# Nanobody design against a pyridoxamine 5'-phosphate oxidase family protein

The target is a pyridoxamine 5'-phosphate oxidase family protein from Gemmatimonadota, or possibly one domain of it. The site spans two helical stretches and their adjoining loops, with a short strand segment alongside.

Target sequence: MATPRPVFRELSTDECITLLHRHNVGRMAISHRDRIELVPIHYVYDDGWLYGRTAVGTKIEMVSHNRWVAFEVDEVRDVFDWASVVVKGGLYLLRKDGSAQEKAVYDKGVSLVRTIIPEALTPDDPVPERALLFRIHADELSGRAASPGS

The binder is a 125-residue nanobody, and its starting sequence is: EVQLQASGGGFVQPGGSLRLSCAASGYPISYLNVGWFRQAPGKEREFVSAIFRGPKDETYYADSVKGRFTISRDNSKNTVYLQMNSLRAEDTATYYCAPLAGYNGMGDPSRYAYWGQGTQVTVSS

The two are predicted to dock like this:
């Protein structure tokens, strides 16, 4: 037997969450009026939410019309050796100047983003135009994996 | 700003045990993936162990320490621990802890700019 048949399976919820914690770059899909934008995003997953940041512009305008986004994270070692998680849920901008609860969520978002980009939202920010923090609620998690077989 | 402090080093005979602590101040350890690294005199810094956030903390070990070292996290004490058992002379080094950005490249010390104080572990007869 030269090559065993590859195996495809669904990931459990815990496996999906594990993969989201392992990585900090994903791809976000936003839709409006039959248009789809797909963009790479630095993110941090924490307790049912994906935290990230973006620039003021077209993506924010699209979200004001349709908050429902998809977000994909993967881990690829070979053609038949990979795992992928798709998150679907609502995207919410974080408010620095809102209620006490909104400010606390904003401060948490800043702290989380700074675990991967320490200079984020400081004078030394490498991408200062990405000044808007957001989070995505993980309303739906689904994952698939491929393995080369036994 | 993230401040991690390693402590708990000391002198121990071969076969002995030590527990190192990596304490976060001003920052919840629950937000961090944490790695342990070590540097022996005249050698480059090398990966020892890591603990990643998740529903069950995911742990990783260098081959040279697997089965002897155990990494753990106590969020109530804001601390990550490295329990080192069956210590050998080659485990002698300064041990450092550092926050990890992600899984890819976690074992490469050159990817980390921010090192705190280390704690010395000396294993000798």
């Amino acid at each position: 037997m030269a090559t065993p048949r590859p195996v495809f399976r669904e990931l459990s919820t815990d496996e999906c969450i594990t993969l989201l914690h392992r990585h900090n770059v994903g791809r976000m899909a936003i839709s409006h009026r039959d248009r789809i934008e797909l963009v790479p995003i630095h993110y941090v997953y924490d307790d049912g939410w994906l935290y990230g940041r973006t620039a003021v512009g077209t993506k924010i305008e699209m979200v004001s019309h349709n908050r429902w986004v998809a977000f994909e994270v993967d881990e690829v070692r070979d053609v038949f050796d990979w795992a992928s998680v798709v998150v679907k849920g609502g995207l919410y901008l974080l408010r620095k100047d809102g209620s006490a609860q909104e400010k606390a969520v904003y401060d948490k978002g800043v702290s989380l983003v700074r675990t991967i980009i320490p200079e984020a939202l400081t004078p030394d920010d490498p991408v200062p135009e990405r000044a808007l923090l957001f989070r995505i609620h993980a309303d739906e998690l689904s994952g698939r994996a491929a393995s080369p077989g036994s | 700003e993230v401040q991690l402090q390693a402590s708990g080093g000391g002198f121990v005979q071969p076969g002995g045990s030590l527990r190192l602590s990596c304490a976060a101040s001003g920052y919840p350890i629950s937000y961090l993936n944490v790695g342990w690294f070590r540097q022996a005199p005249g050698k480059e810094r090398e990966f020892v162990s890591a603990i990643f956030r998740g529903p069950k903390d995911e742990t990783y070990y260098a081959d040279s320490v697997k089965g002897r070292f155990t990494i753990s996290r106590d969020n109530s004490k804001n601390t990550v621990y490295l329990q080192m058992n069956s210590l050998r002379a080659e485990d002698t080094a300064t041990y450092y802890c550092a926050p990890l950005a992600g899984y890819n490249g976690m074992g490469d010390p050159s990817r980390y700019a921010y090192w705190g104080q280390g704690t010395q572990v000396t294993v000798s007869s």

Residues are numbered sequentially along each chain, without an antibody numbering scheme. All structures and binding effects here are computed, and none has been tested experimentally. Each step is made on, and compared with, the best design so far, called the reference.

## 1. D108L

The D108L variant is predicted to be a far worse binder than the reference, and is dropped. Binder D108, in CDR3, has no stable contact with the target, yet with leucine there the complex cannot be modeled reliably. The contacts do not explain this, though the aspartate may help shape the loop.

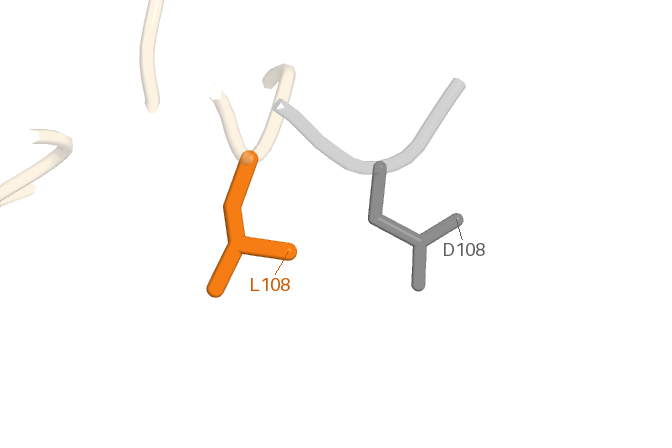
D108L, with no target residue near enough to draw; close-ups show the old side chain in gray, the new in orange and target residues in blue. Dashes in these pictures mark polar contacts in a single prediction; some don't hold up in repeat predictions, and the text doesn't count them.

## 2. G102R

With G102R, modeled engagement of the target wanes, so glycine stays. This CDR3 residue only grazes target R22 and N24, and the arginine variant has no dependable pose. A long, positive side chain probably lacks room here and may also be repelled by R22.

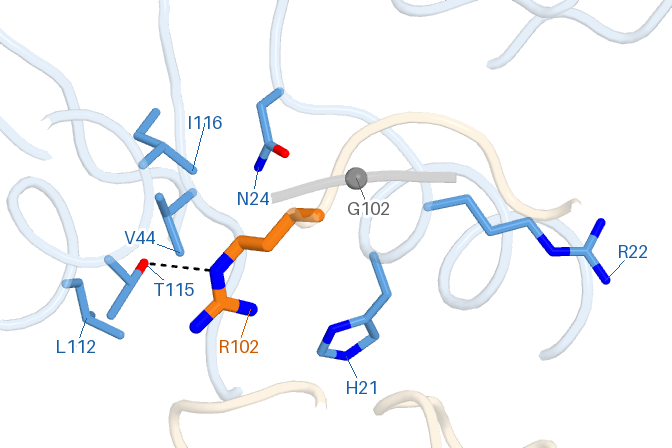
G102R among target H21, R22, N24, V44, L112, T115 and I116.

## 3. Y103D

The predicted effect of Y103D on binding is negative, and it is not kept. In CDR3, Y103 lies against target R22, and their backbones share a hydrogen bond. With aspartate, the binder's placement becomes uncertain. An acid might seem a natural partner for arginine, but it probably cannot replace the ring's broad packing surface.

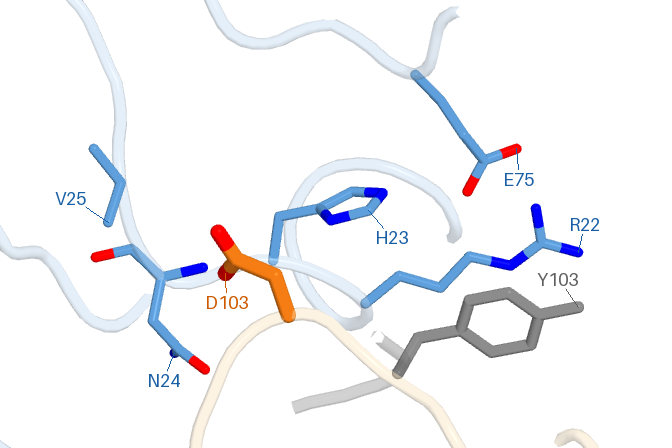
The Y103D variant laid onto the earlier design's pose, near target R22, H23, N24, V25 and E75.

## 4. Y103F

Introduce Y103F and the models show essentially no shift in binding, so the reference stands. Phenylalanine preserves both the packing and the backbone hydrogen bond with target R22, suggesting that the ring matters and its hydroxyl does not. Elsewhere, binder Y114 loses its hydrogen bond to target E119 at no evident cost.

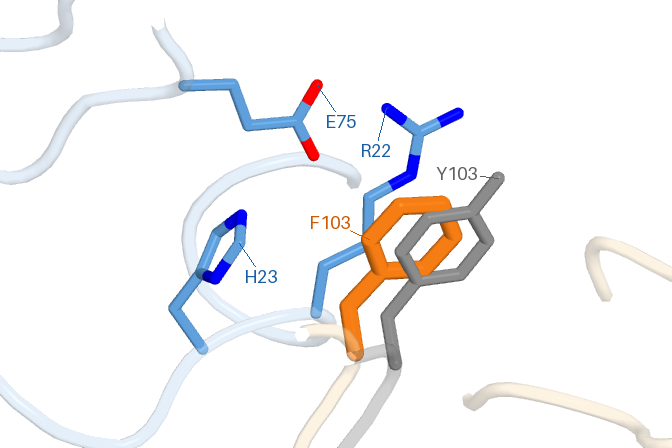
Y103F beside target R22, H23 and E75.

## 5. Y31R

Computed against the reference, Y31R is strongly negative for binding and is discarded. In CDR1, Y31 rests on target K108, S111 and L112, while the arginine variant yields no trustworthy pose. A flat ring suits this partly hydrophobic helix face, and a positive charge near K108 likely suits it poorly.

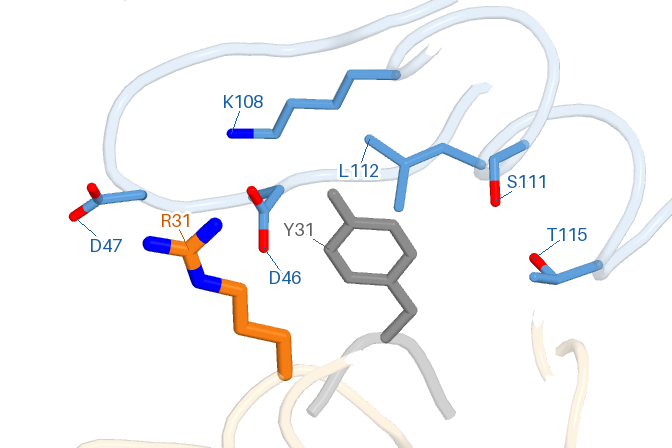
Y31R with target D46, D47, K108, S111, L112 and T115.

## 6. Y114M

Incorporating Y114M is expected to leave affinity about the same, and the reference keeps its tyrosine. This CDR3 residue packs against target P118 and hydrogen-bonds to E119, whereas methionine makes no lasting contact. These interactions therefore appear to contribute little.

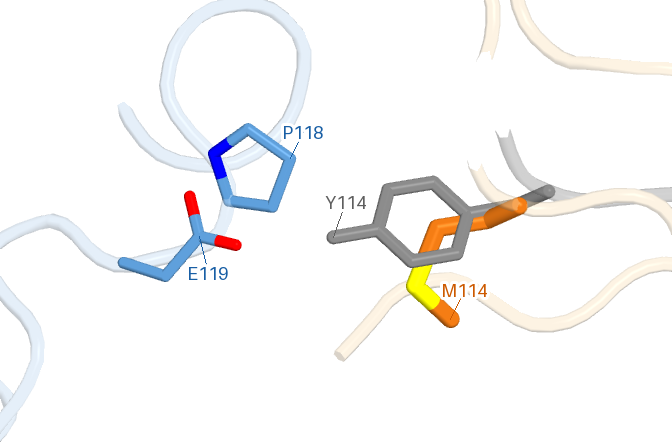
Y114M near target P118 and E119.

## 7. L32Y

The L32Y variant is predicted to be a better binder and becomes the reference. Both side chains at this CDR1 position pack against target T115. Binder N33 gains a hydrogen bond to the backbone of target H21, while binder Y27 gives up its T115 packing and its hydrogen bond to the S111 backbone. The larger ring may cover T115 better and reseat the loop.

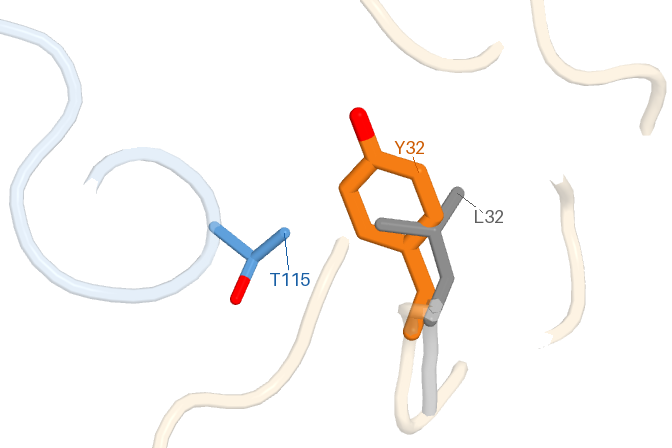
L32Y against target T115.

## 8. G107R and P109A

With G107R and P109A together, predicted engagement intensifies, and both are carried forward. Neither CDR3 position holds a contact with the target before or after. A change in loop flexibility or overall charge is possible, but the contacts offer no explanation, and neither substitution can be credited alone.

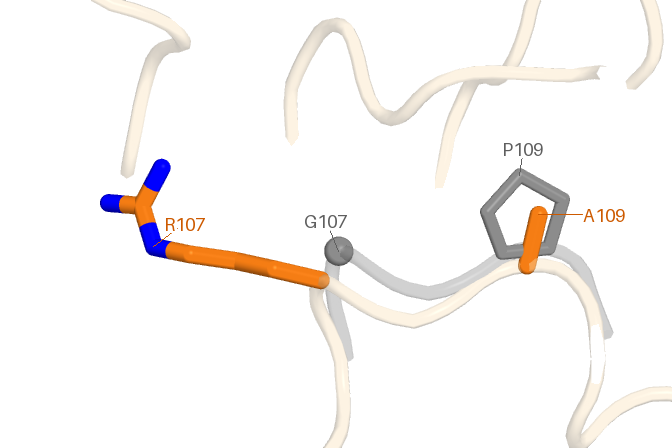
G107R and P109A, with no target residue near enough to draw.

## 9. P99Y

The computed effect of P99Y on binding is strongly negative, so proline remains. At the base of CDR3, P99 just brushes target T115, and with tyrosine no convincing complex emerges. The ring may crowd this spot, or the loop may need proline's rigid backbone.

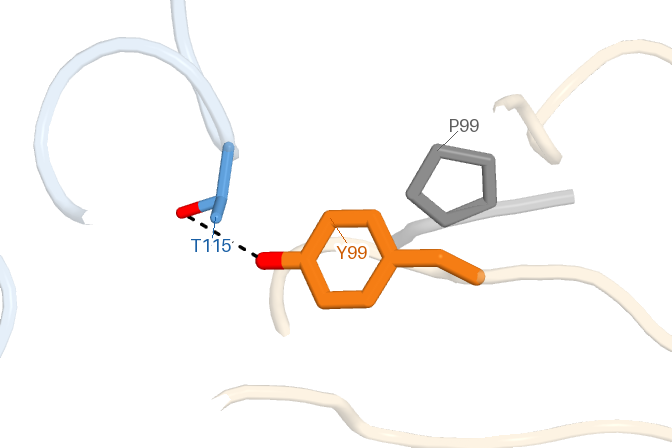
P99Y near target T115.

## 10. P55E

Introduce P55E and the result is a steep decline in predicted binding, so it is set aside. In CDR2, P55 sits against target D14 and I17, but glutamate keeps no steady contact. Its charge plausibly conflicts with D14 and makes a poor match for nonpolar I17. Losing proline may also loosen the turn.

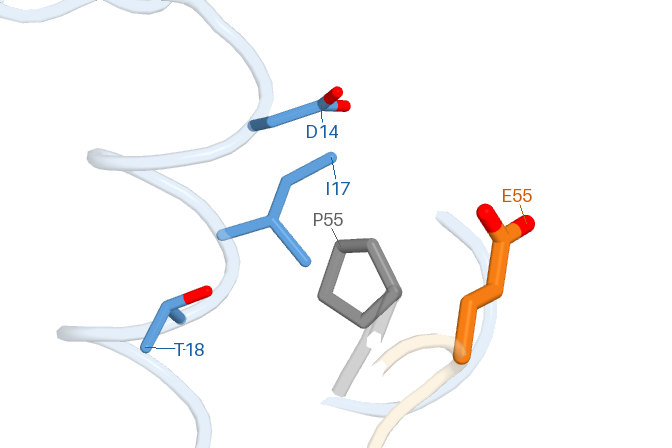
P55E beside target D14, I17 and T18.

## 11. Y31F

Modeled against the reference, Y31F comes out sharply negative for binding and is not retained. Phenylalanine still lies on target S111 and L112 but no longer packs against K108. Since arginine also fares badly here, the position seems to need both ring and hydroxyl, although no hydrogen bond from that hydroxyl is identified.

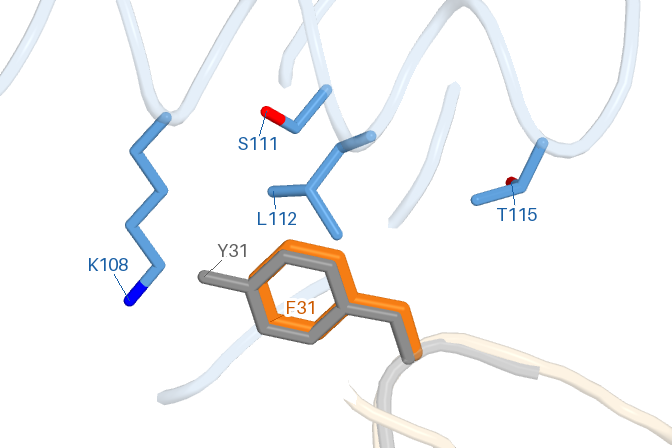
Y31F with target K108, S111, L112 and T115.

## 12. L100V

Incorporating L100V is predicted to boost affinity, and the variant becomes the reference. Neither side chain at this CDR3 position makes a stable target contact, so the gain is probably indirect. The shorter, beta-branched valine may steady the loop next to binder A101, which packs on target I116.

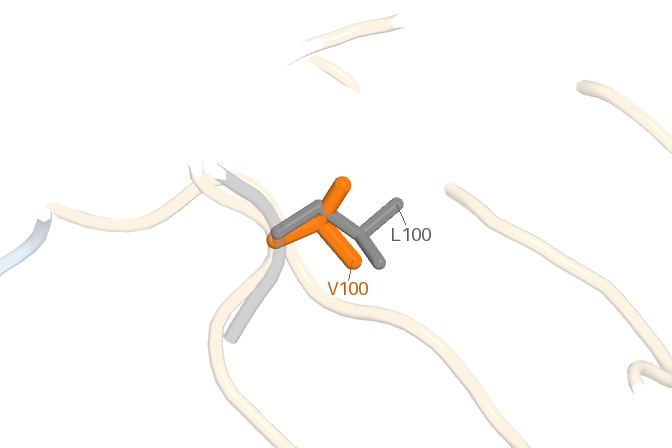
L100V, with no target residue near enough to draw.

## 13. S30R

The S30R variant is a worse binder than the reference in the models, so serine stays. S30, in CDR1, has no persistent target contact. Arginine forms a salt bridge with target D46 but also comes close to the positive K108. Repulsion may outweigh the new pairing, especially as binder R53 already engages D46.

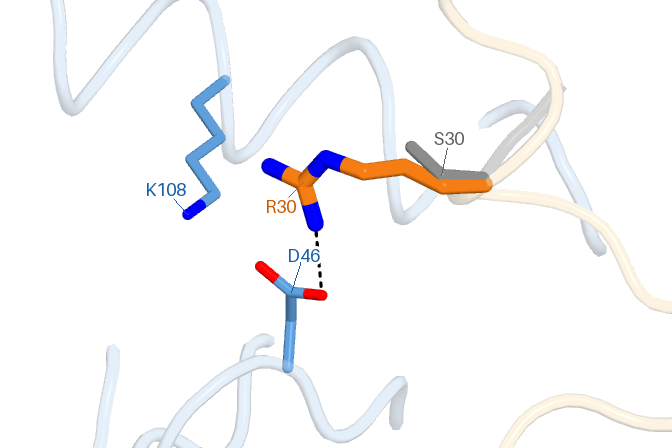
S30R near target D46 and K108.

## 14. G102W

With G102W, predicted engagement falls steeply, and glycine is again retained. Where glycine merely skims target R22 and N24, tryptophan packs against R22, H23 and E75. Binder Q3 and Y31 pick up packing on target P118 and T115, respectively, and binder R53 gains a hydrogen bond to H21.

However, binder E58 loses its salt bridge with R22, and binder A101 loses both its backbone hydrogen bond to N24 and its packing on I116. As with arginine, bulk at this position seems to disturb the close fit, and the added contacts do not compensate.

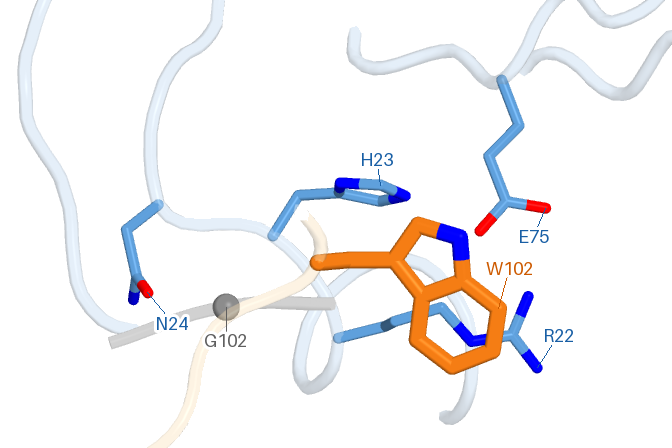
G102W with target R22, H23, N24 and E75.

## 15. Y32L

The predicted effect of Y32L, which restores the starting residue, is strongly negative, so tyrosine stays. Leucine still contacts target T115, and binder Y27 returns to packing there, while binder Y114 loses its packing on target P118 and E119. Step 6 suggests that this loss alone is unlikely to explain the drop. More plausibly, the ring at position 32 helps seat the whole binder.

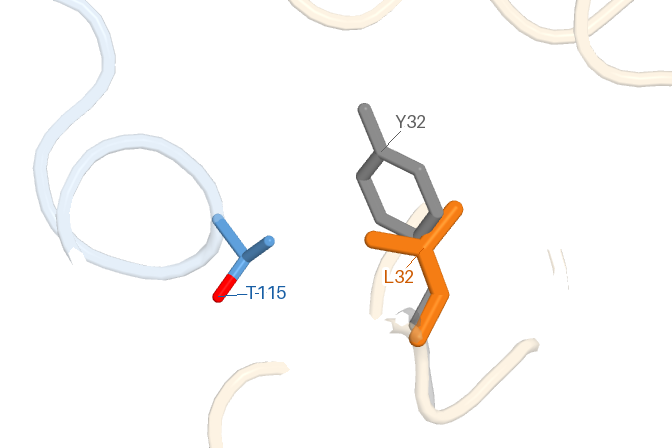
Y32L against target T115.

## The resulting design

The best design is the reference from step 12, carrying L32Y, L100V, G107R and P109A. It is predicted to bind far better than the starting design, with a confidently modeled interface.

Final sequence: EVQLQASGGGFVQPGGSLRLSCAASGYPISYYNVGWFRQAPGKEREFVSAIFRGPKDETYYADSVKGRFTISRDNSKNTVYLQMNSLRAEDTATYYCAPVAGYNGMRDASRYAYWGQGTQVTVSS

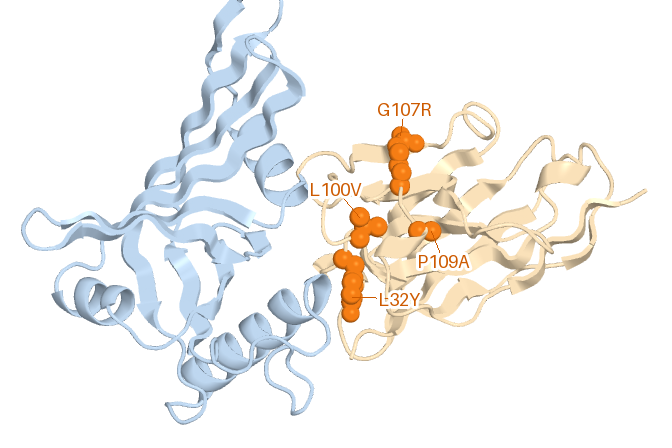
The final complex, with the target in pale blue, the binder in pale orange and side chains that differ from the start as orange spheres.

## What the target wants from a binder

The predictions favor tyrosines at binder positions 31 and 32, covering target K108, S111, L112 and T115. Target R22 is best met by an aromatic ring at binder 103, either tyrosine or phenylalanine, and is also engaged by binder F52 and E58. Binder P55 suits the patch at target D14 and I17. Binder R53 pairs with target D46 and A101 rests on I116, though neither was varied. Binder Y114 appears replaceable.

In CDR3, the models prefer proline at 99, valine at 100, glycine at 102, aspartate at 108 and the R107/A109 pair, despite little or no direct contact. They disfavor bulk at binder 99 and 102, acids at 55 and 103, and arginine at 30 or 31 near target K108. Extra contacts that disturb the existing fit, or bring like charges together, are predicted to cost more than they add.